A binder for this site on TusB, a sulfurtransferase complex subunit from Salinimonas, had to meet two kinds of chemistry at once: greasy methionine, valine and tryptophan side chains, and a helix carrying opposite charges side by side. The candidate was a 121-residue nanobody. Every structure and outcome described here was computed, and none was confirmed by experiment.

Target sequence: MLISISNTTLSDDRLCMLRSMQNASVVLMGDGVYLCERLNDMGVDVMVYQPDAQTRGVDTSKYRTLNAASLVNLSDNHKTWVSW

Starting nanobody: QVQLVESGGGLVQAGGSLRLSCAASGRTESIALMGWFRQAPGKEREFVAVVPWREGTADYAHSVKGRFTISRDNAKNTVYLQMNSLKPEDTAVYYCAVFEKVSYYGYSEYWGQGTQVTVSS

Folding the sequences together gives this model.
Amino acid sequence: MLISISNTTLSDDRLCMLRSMQNASVVLMGDGVYLCERLNDMGVDVMVYQPDAQTRGVDTSKYRTLNAASLVNLSDNHKTWVSW
Amino acid sequence: QVQLVESGGGLVQAGGSLRLSCAASGRTESIALMGWFRQAPGKEREFVAVVPWREGTADYAHSVKGRFTISRDNAKNTVYLQMNSLKPEDTAVYYCAVFEKVSYYGYSEYWGQGTQVTVSS
């Protein structure tokens, strides 16, 4: 499944779930881009929507990034998109 | 609000099986994910299994993959956890959980009261 995260207010149980899931693709967008270091440090593999990171001054050199076209391609390859 | 009712827990010998049920009611149209967590005494609550609401592929914690199967009955707004090859380490209170999409009030998670599963050796 595809999980998009657009804000910084994730509960501990959601974080536990992200750490334990094996078949989730996690995309950070909006204010969620600020979570990239925290999630990476917890072992959660993330992709970052580059336009939102750029406008927020977030350094994405260590992460996989997406533009609008690659985000659309990613969404087409998943039956389920969950917005968090 | 979403209300959750778990059932199906109990005492079982190691190697045995149990099936847990969780029925959701109330405002179910906003549900994104439904699943199971468990908590053993003195430990933090841990993830067990999750399935997307209505359709999609389930996901499992590594410790239960291959032994546990989550499924859903969309007509009854119910998820099931089939637990096979049970081990004493699976002993815990099992909680049904619902995770809503981003809600009017921030994030929303709803939890059942829990059902005890005890696996004896």

Numbering runs sequentially along each chain, without an antibody scheme. Each design was compared with the parent sequence, meaning the best one up to that point.

The first design put glutamine in place of Glu109, a CDR3 residue that hydrogen-bonded to target Ser11 and formed a salt bridge with Arg14, while lying near the like-charged Asp13. The swap was predicted to be very harmful and was dropped. No reliable pose emerged, but glutamine is about the size of glutamate, so the lost negative charge was the likely cause.

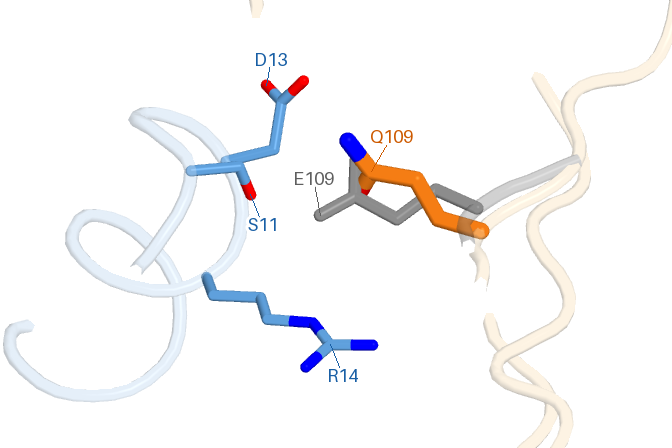
Glutamine (orange) in place of Glu109 (gray), laid onto the parent pose, with target Ser11, Asp13 and Arg14 (blue). In every panel, a dashed line is a polar contact in that particular model; the description keeps to bonds found in a majority of the models.

Next came glutamine in place of Lys101 in CDR3, where the lysine only grazed target Ser83. This was predicted to be helpful, and the design became the parent sequence. Gln101 hydrogen-bonded to the backbone of target Trp81 and Ser83, and binder Val102 gained a main-chain bond with Ser83. An amide can both donate and accept hydrogen bonds, which probably suited this strand.

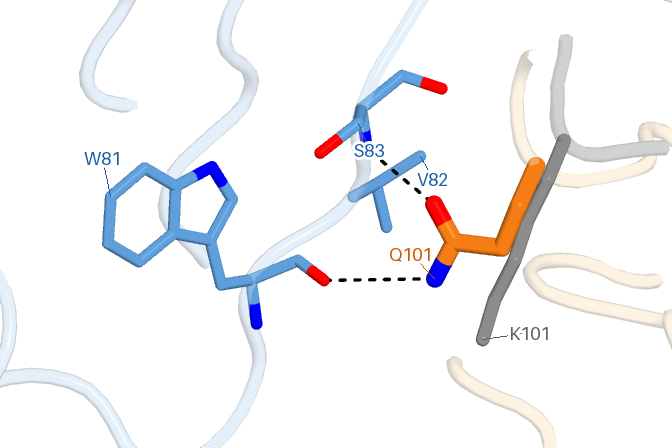
Glutamine in place of Lys101, beside target Trp81, Val82 and Ser83.

Leucine in place of Val102, which lay against target Ser83 and Trp84, was paired with aspartate in place of Glu109, the partner of target Ser11 and Arg14. The pair was predicted to be harmless but no improvement, and was not kept. Both new residues retained those partners, as might be expected of conservative swaps.

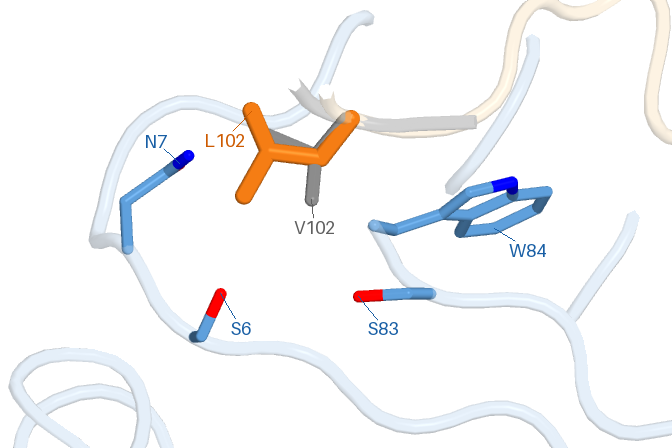
Leucine in place of Val102, with target Ser6, Asn7, Ser83 and Trp84.

In CDR1, serine went in place of Leu33, which nestled against target Met1, Val82 and Trp84. The prediction was of severe harm, and leucine stayed. The complex could not be modelled with confidence; presumably a small polar side chain could not cover that hydrophobic patch.

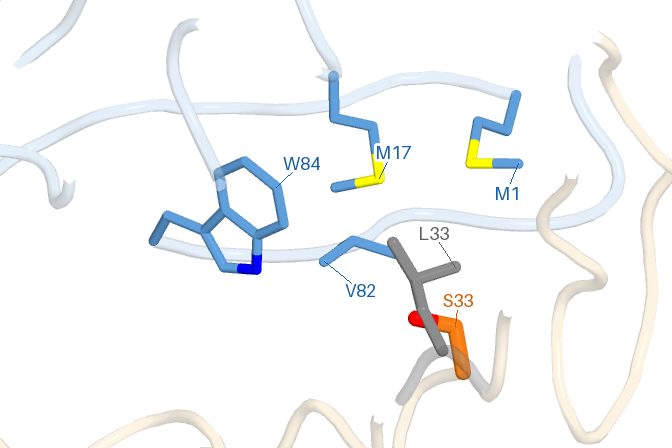
Serine in place of Leu33, laid onto the parent pose, with target Met1, Met17, Val82 and Trp84.

Threonine in place of Glu55 altered a CDR2 residue whose backbone hydrogen-bonded to target Thr80. Predicted to be neutral, it was set aside. Threonine made the same bond, which apparently depended little on the side chain.

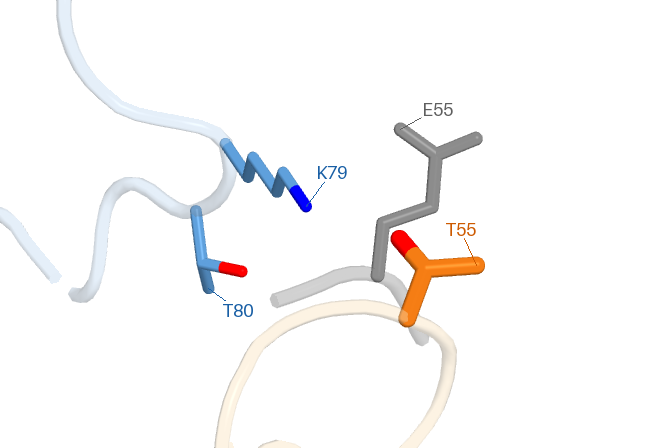
Threonine in place of Glu55, near target Lys79 and Thr80.

Another design combined leucine in place of Tyr107 with aspartate in place of Glu109. The CDR3 tyrosine had touched target Asn7 and Arg14 and bonded to the Thr9 backbone, while the glutamate held target Ser11 and Arg14. Together the swaps were predicted to be helpful, and both entered the parent sequence. Leu107 gave up the Thr9 bond but added contact with target Trp84; Asp109 kept its partners and no longer sat close to target Asp13. Better packing and less repulsion may both have contributed, although aspartate had brought no gain in its earlier pairing.

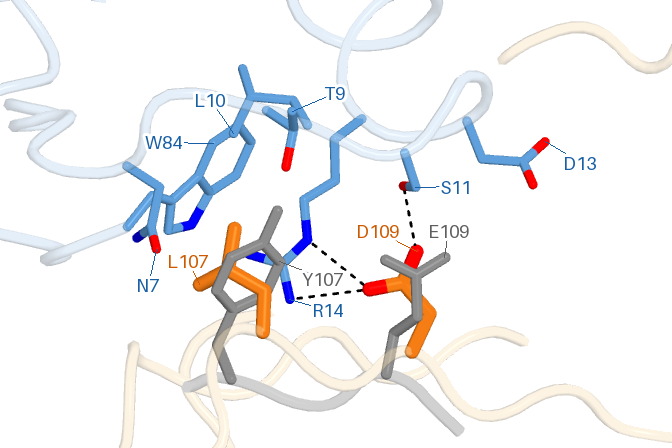
Leucine in place of Tyr107 and aspartate in place of Glu109, with target Asn7, Thr9, Ser11, Asp13, Arg14 and Trp84.

Lysine was then put in place of both Leu107, which touched target Asn7, Arg14 and Trp84, and Asp109, which engaged target Ser11 and Arg14. This was predicted to be very harmful and was discarded. There was no dependable pose to inspect, but two positive charges near Arg14, with the salt bridge gone, would plausibly repel the target.

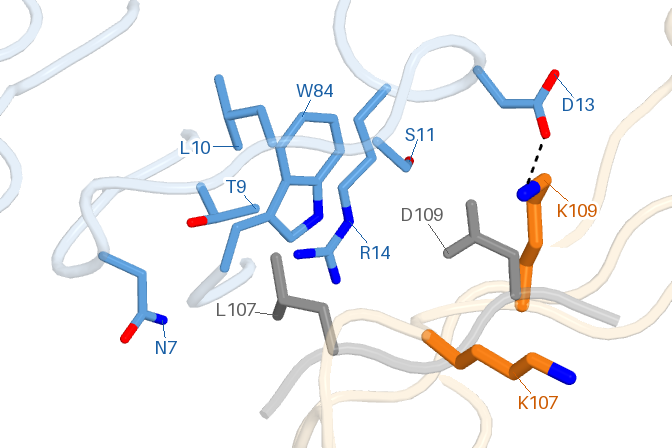
Lysines in place of Leu107 and Asp109, with target Asn7, Ser11, Asp13, Arg14 and Trp84.

Methionine in place of Phe99 changed a CDR3 side chain resting on target Arg14 and Met17. The swap was predicted to be harmless, without enough benefit to be kept. Methionine preserved both contacts and also reached target Asp13 and Trp84, so touching more residues did not in itself improve the design.

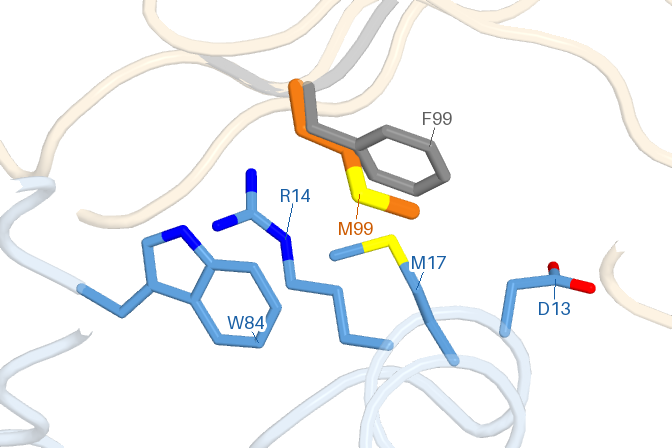
Methionine in place of Phe99, among target Asp13, Arg14, Met17 and Trp84.

Glutamine was tried in place of Ser108, whose backbone hydrogen-bonded to target Arg14. It made no real difference to the prediction, and serine remained. Gln108 only brushed Arg14, but the backbone of binder Leu107 picked up a bond to that arginine, perhaps compensating.

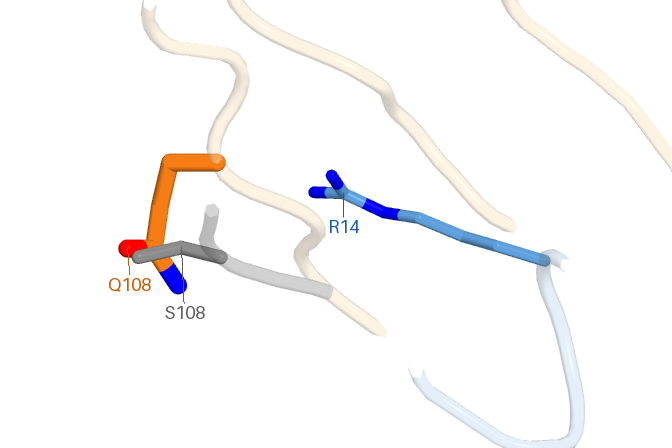
Glutamine in place of Ser108, beside target Arg14.

Serine in place of Val102 came with isoleucine in place of Leu107. Both old residues touched target Trp84, the valine also meeting Ser83 and the leucine Asn7 and Arg14. The combination was predicted to be harmful and was not adopted. Ser102 added a hydrogen bond to the target Ser83 backbone, while Ile107 lost touch with Asn7. Less hydrophobic bulk at 102 or altered branching at 107 could have been responsible.

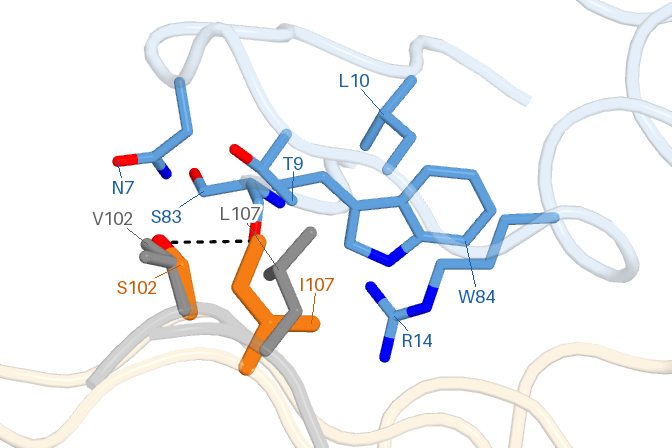
Serine in place of Val102 and isoleucine in place of Leu107, with target Asn7, Arg14, Ser83 and Trp84.

In CDR2, isoleucine went in place of Thr57, which scarcely reached target Met1. The predicted effect was negligible, leaving the parent sequence unchanged. Isoleucine made equally little contact, suggesting a position on the margin of the interface.

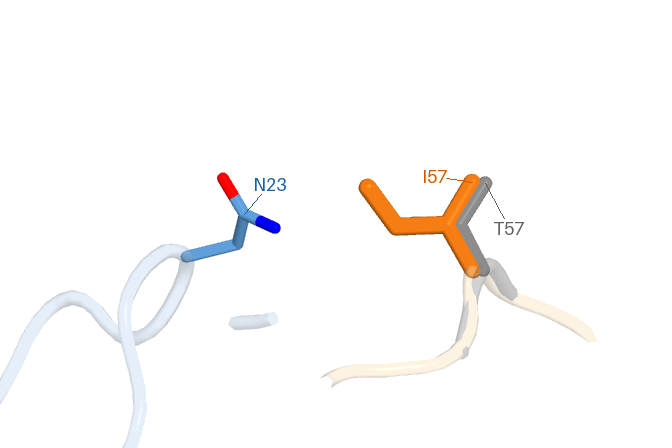
Isoleucine in place of Thr57, with target Asn23.

Tyrosine in place of Leu33 was combined with tryptophan in place of Pro52. The leucine by then covered target Met1, Met17, Val82 and Trp84, and the CDR2 proline touched target Met1 and Thr80. Predicted to be strongly harmful, the pair was rejected. Tyr33 hydrogen-bonded to Trp84 but lost Met1, Trp52 kept the proline's partners, and binder Glu55 lost its backbone bond to Thr80. Two large rings may have crowded the patch, though neither could be blamed alone.

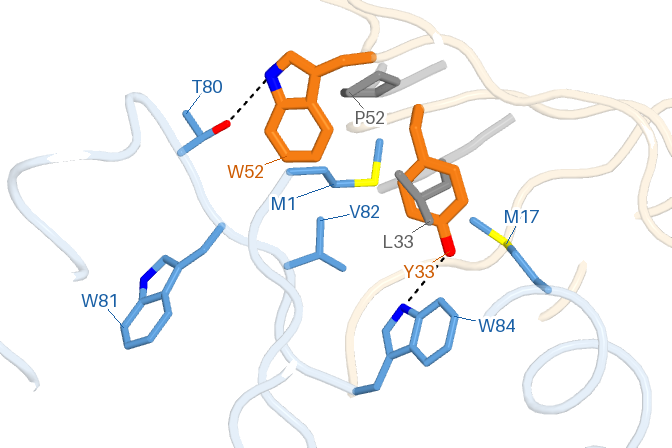
Tyrosine in place of Leu33 and tryptophan in place of Pro52, with target Met1, Met17, Thr80, Val82 and Trp84.

Isoleucine in place of Val102, which met target Ser83 and Trp84, accompanied alanine in place of Ser108, whose backbone bonded to target Arg14. These swaps were predicted to be harmless, with no clear gain, and were not carried forward. Ile102 added contact with target Asn7, and both positions kept their backbone hydrogen bonds, which probably explained the tolerance.

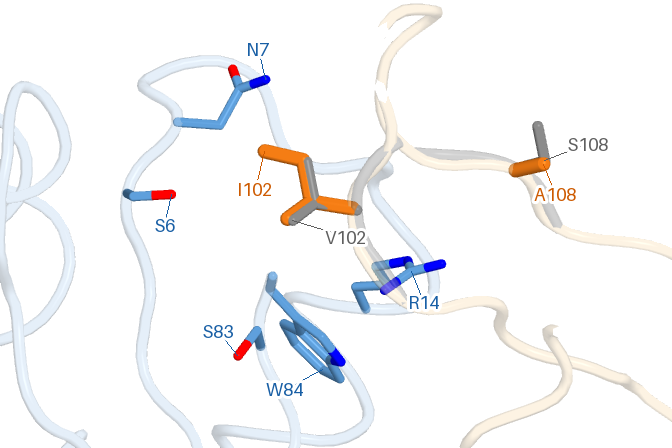
Isoleucine in place of Val102 and alanine in place of Ser108, with target Asn7, Arg14, Ser83 and Trp84.

Tyrosine was put in place of Pro52, the residue lying against target Met1 and Thr80. The swap was predicted to be helpful and joined the parent sequence. The nanobody shifted, with Tyr52 contacting target Met1, Met21, Asn23 and Ala24 and hydrogen-bonding to the Asn23 backbone. Binder Leu33 moved off target Met17 and Val82 and onto Met21. A ring tipped with a hydroxyl likely suited this spot, where methionines bordered a polar loop.

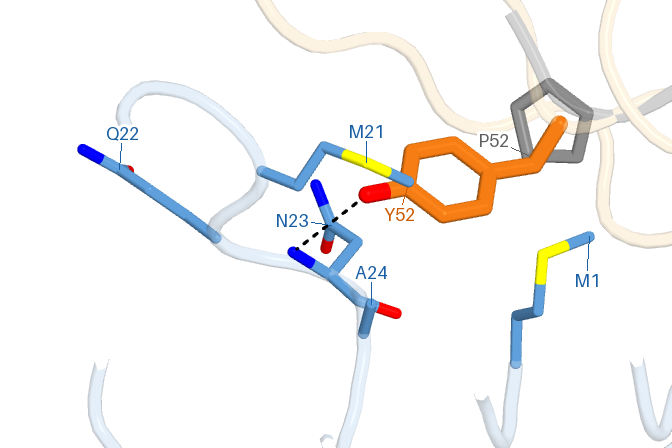
Tyrosine in place of Pro52, with the old binder laid onto the new pose, among target Met1, Met21, Gln22, Asn23 and Ala24.

Methionine in place of Leu33, now against target Met1 and Met21, was tested with serine in place of Phe99, which covered target Arg14 and Met17. Substantial harm was predicted, and neither swap was retained. Met33 touched target Met1, Met17 and Trp84, but Ser99 found no stable partner, and binder Tyr52, Arg54 and Glu55 all lost hydrogen bonds. Removing the phenyl ring may have left a gap, although the methionine could also have disturbed the fit.

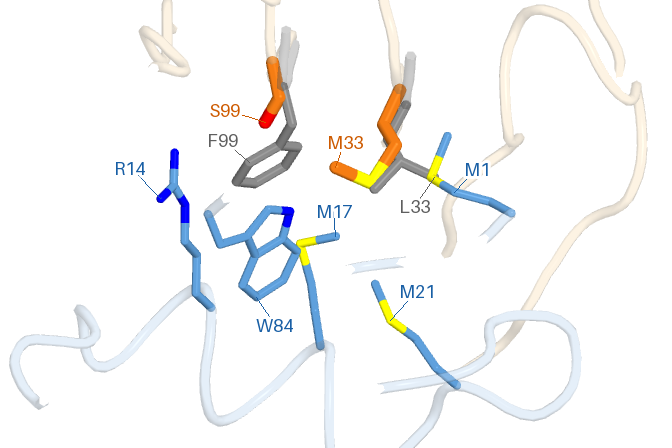
Methionine in place of Leu33 and serine in place of Phe99, with target Met1, Arg14, Met17, Met21 and Trp84.

Alanine in place of Tyr52 was paired with isoleucine in place of Arg54. The tyrosine had spanned target Met1, Met21, Asn23 and Ala24, and the arginine had bonded to the target Lys79 backbone. This design was predicted to be very harmful and was dropped. Ala52 reached only Met1 and Thr80, and Ile54 merely skimmed Lys79 and Thr80. The lost ring packing and hydrogen bonds were the likely cause, in unknown shares.

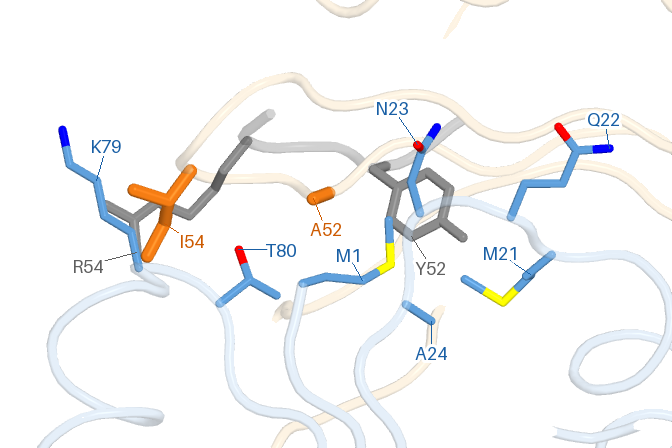
Alanine in place of Tyr52 and isoleucine in place of Arg54, with target Met1, Met21, Asn23, Ala24, Lys79 and Thr80.

The best design overall carried tyrosine in place of Pro52, glutamine in place of Lys101, leucine in place of Tyr107 and aspartate in place of Glu109. It was predicted to be far better than the starting nanobody, and its interface was modelled with confidence.

Final nanobody: QVQLVESGGGLVQAGGSLRLSCAASGRTESIALMGWFRQAPGKEREFVAVVYWREGTADYAHSVKGRFTISRDNAKNTVYLQMNSLKPEDTAVYYCAVFEQVSYYGLSDYWGQGTQVTVSS

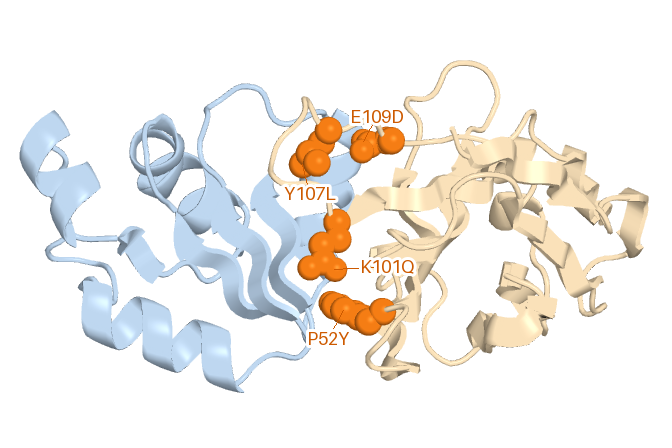
The whole final complex, with the target pale blue, the binder pale orange and the side chains that differ from the start as orange spheres.

The predictions favored a binder that covered the target's methionines with fitted hydrophobic side chains: leucine at 33, phenylalanine or methionine at 99, and tyrosine at 52, which also bonded to the target Asn23 backbone. They favored an acid at binder position 109 facing target Arg14, glutamine over lysine at 101, leucine at 107 alongside Asp109, and an aliphatic residue at 102. Binder Phe37, Arg45, Phe47, Val50 and Trp111 lined the target helix and Asp59 held the adjoining loop, though none of these was varied. Positions 55, 57 and 108 tolerated the swaps tried. The things to avoid were removing the negative charge at 109 and putting serine at 33. On the less certain evidence of paired swaps, the predictions also went against lysines at 107 and 109, large rings at both 33 and 52, and small side chains at 99, at 102 or in place of Tyr52.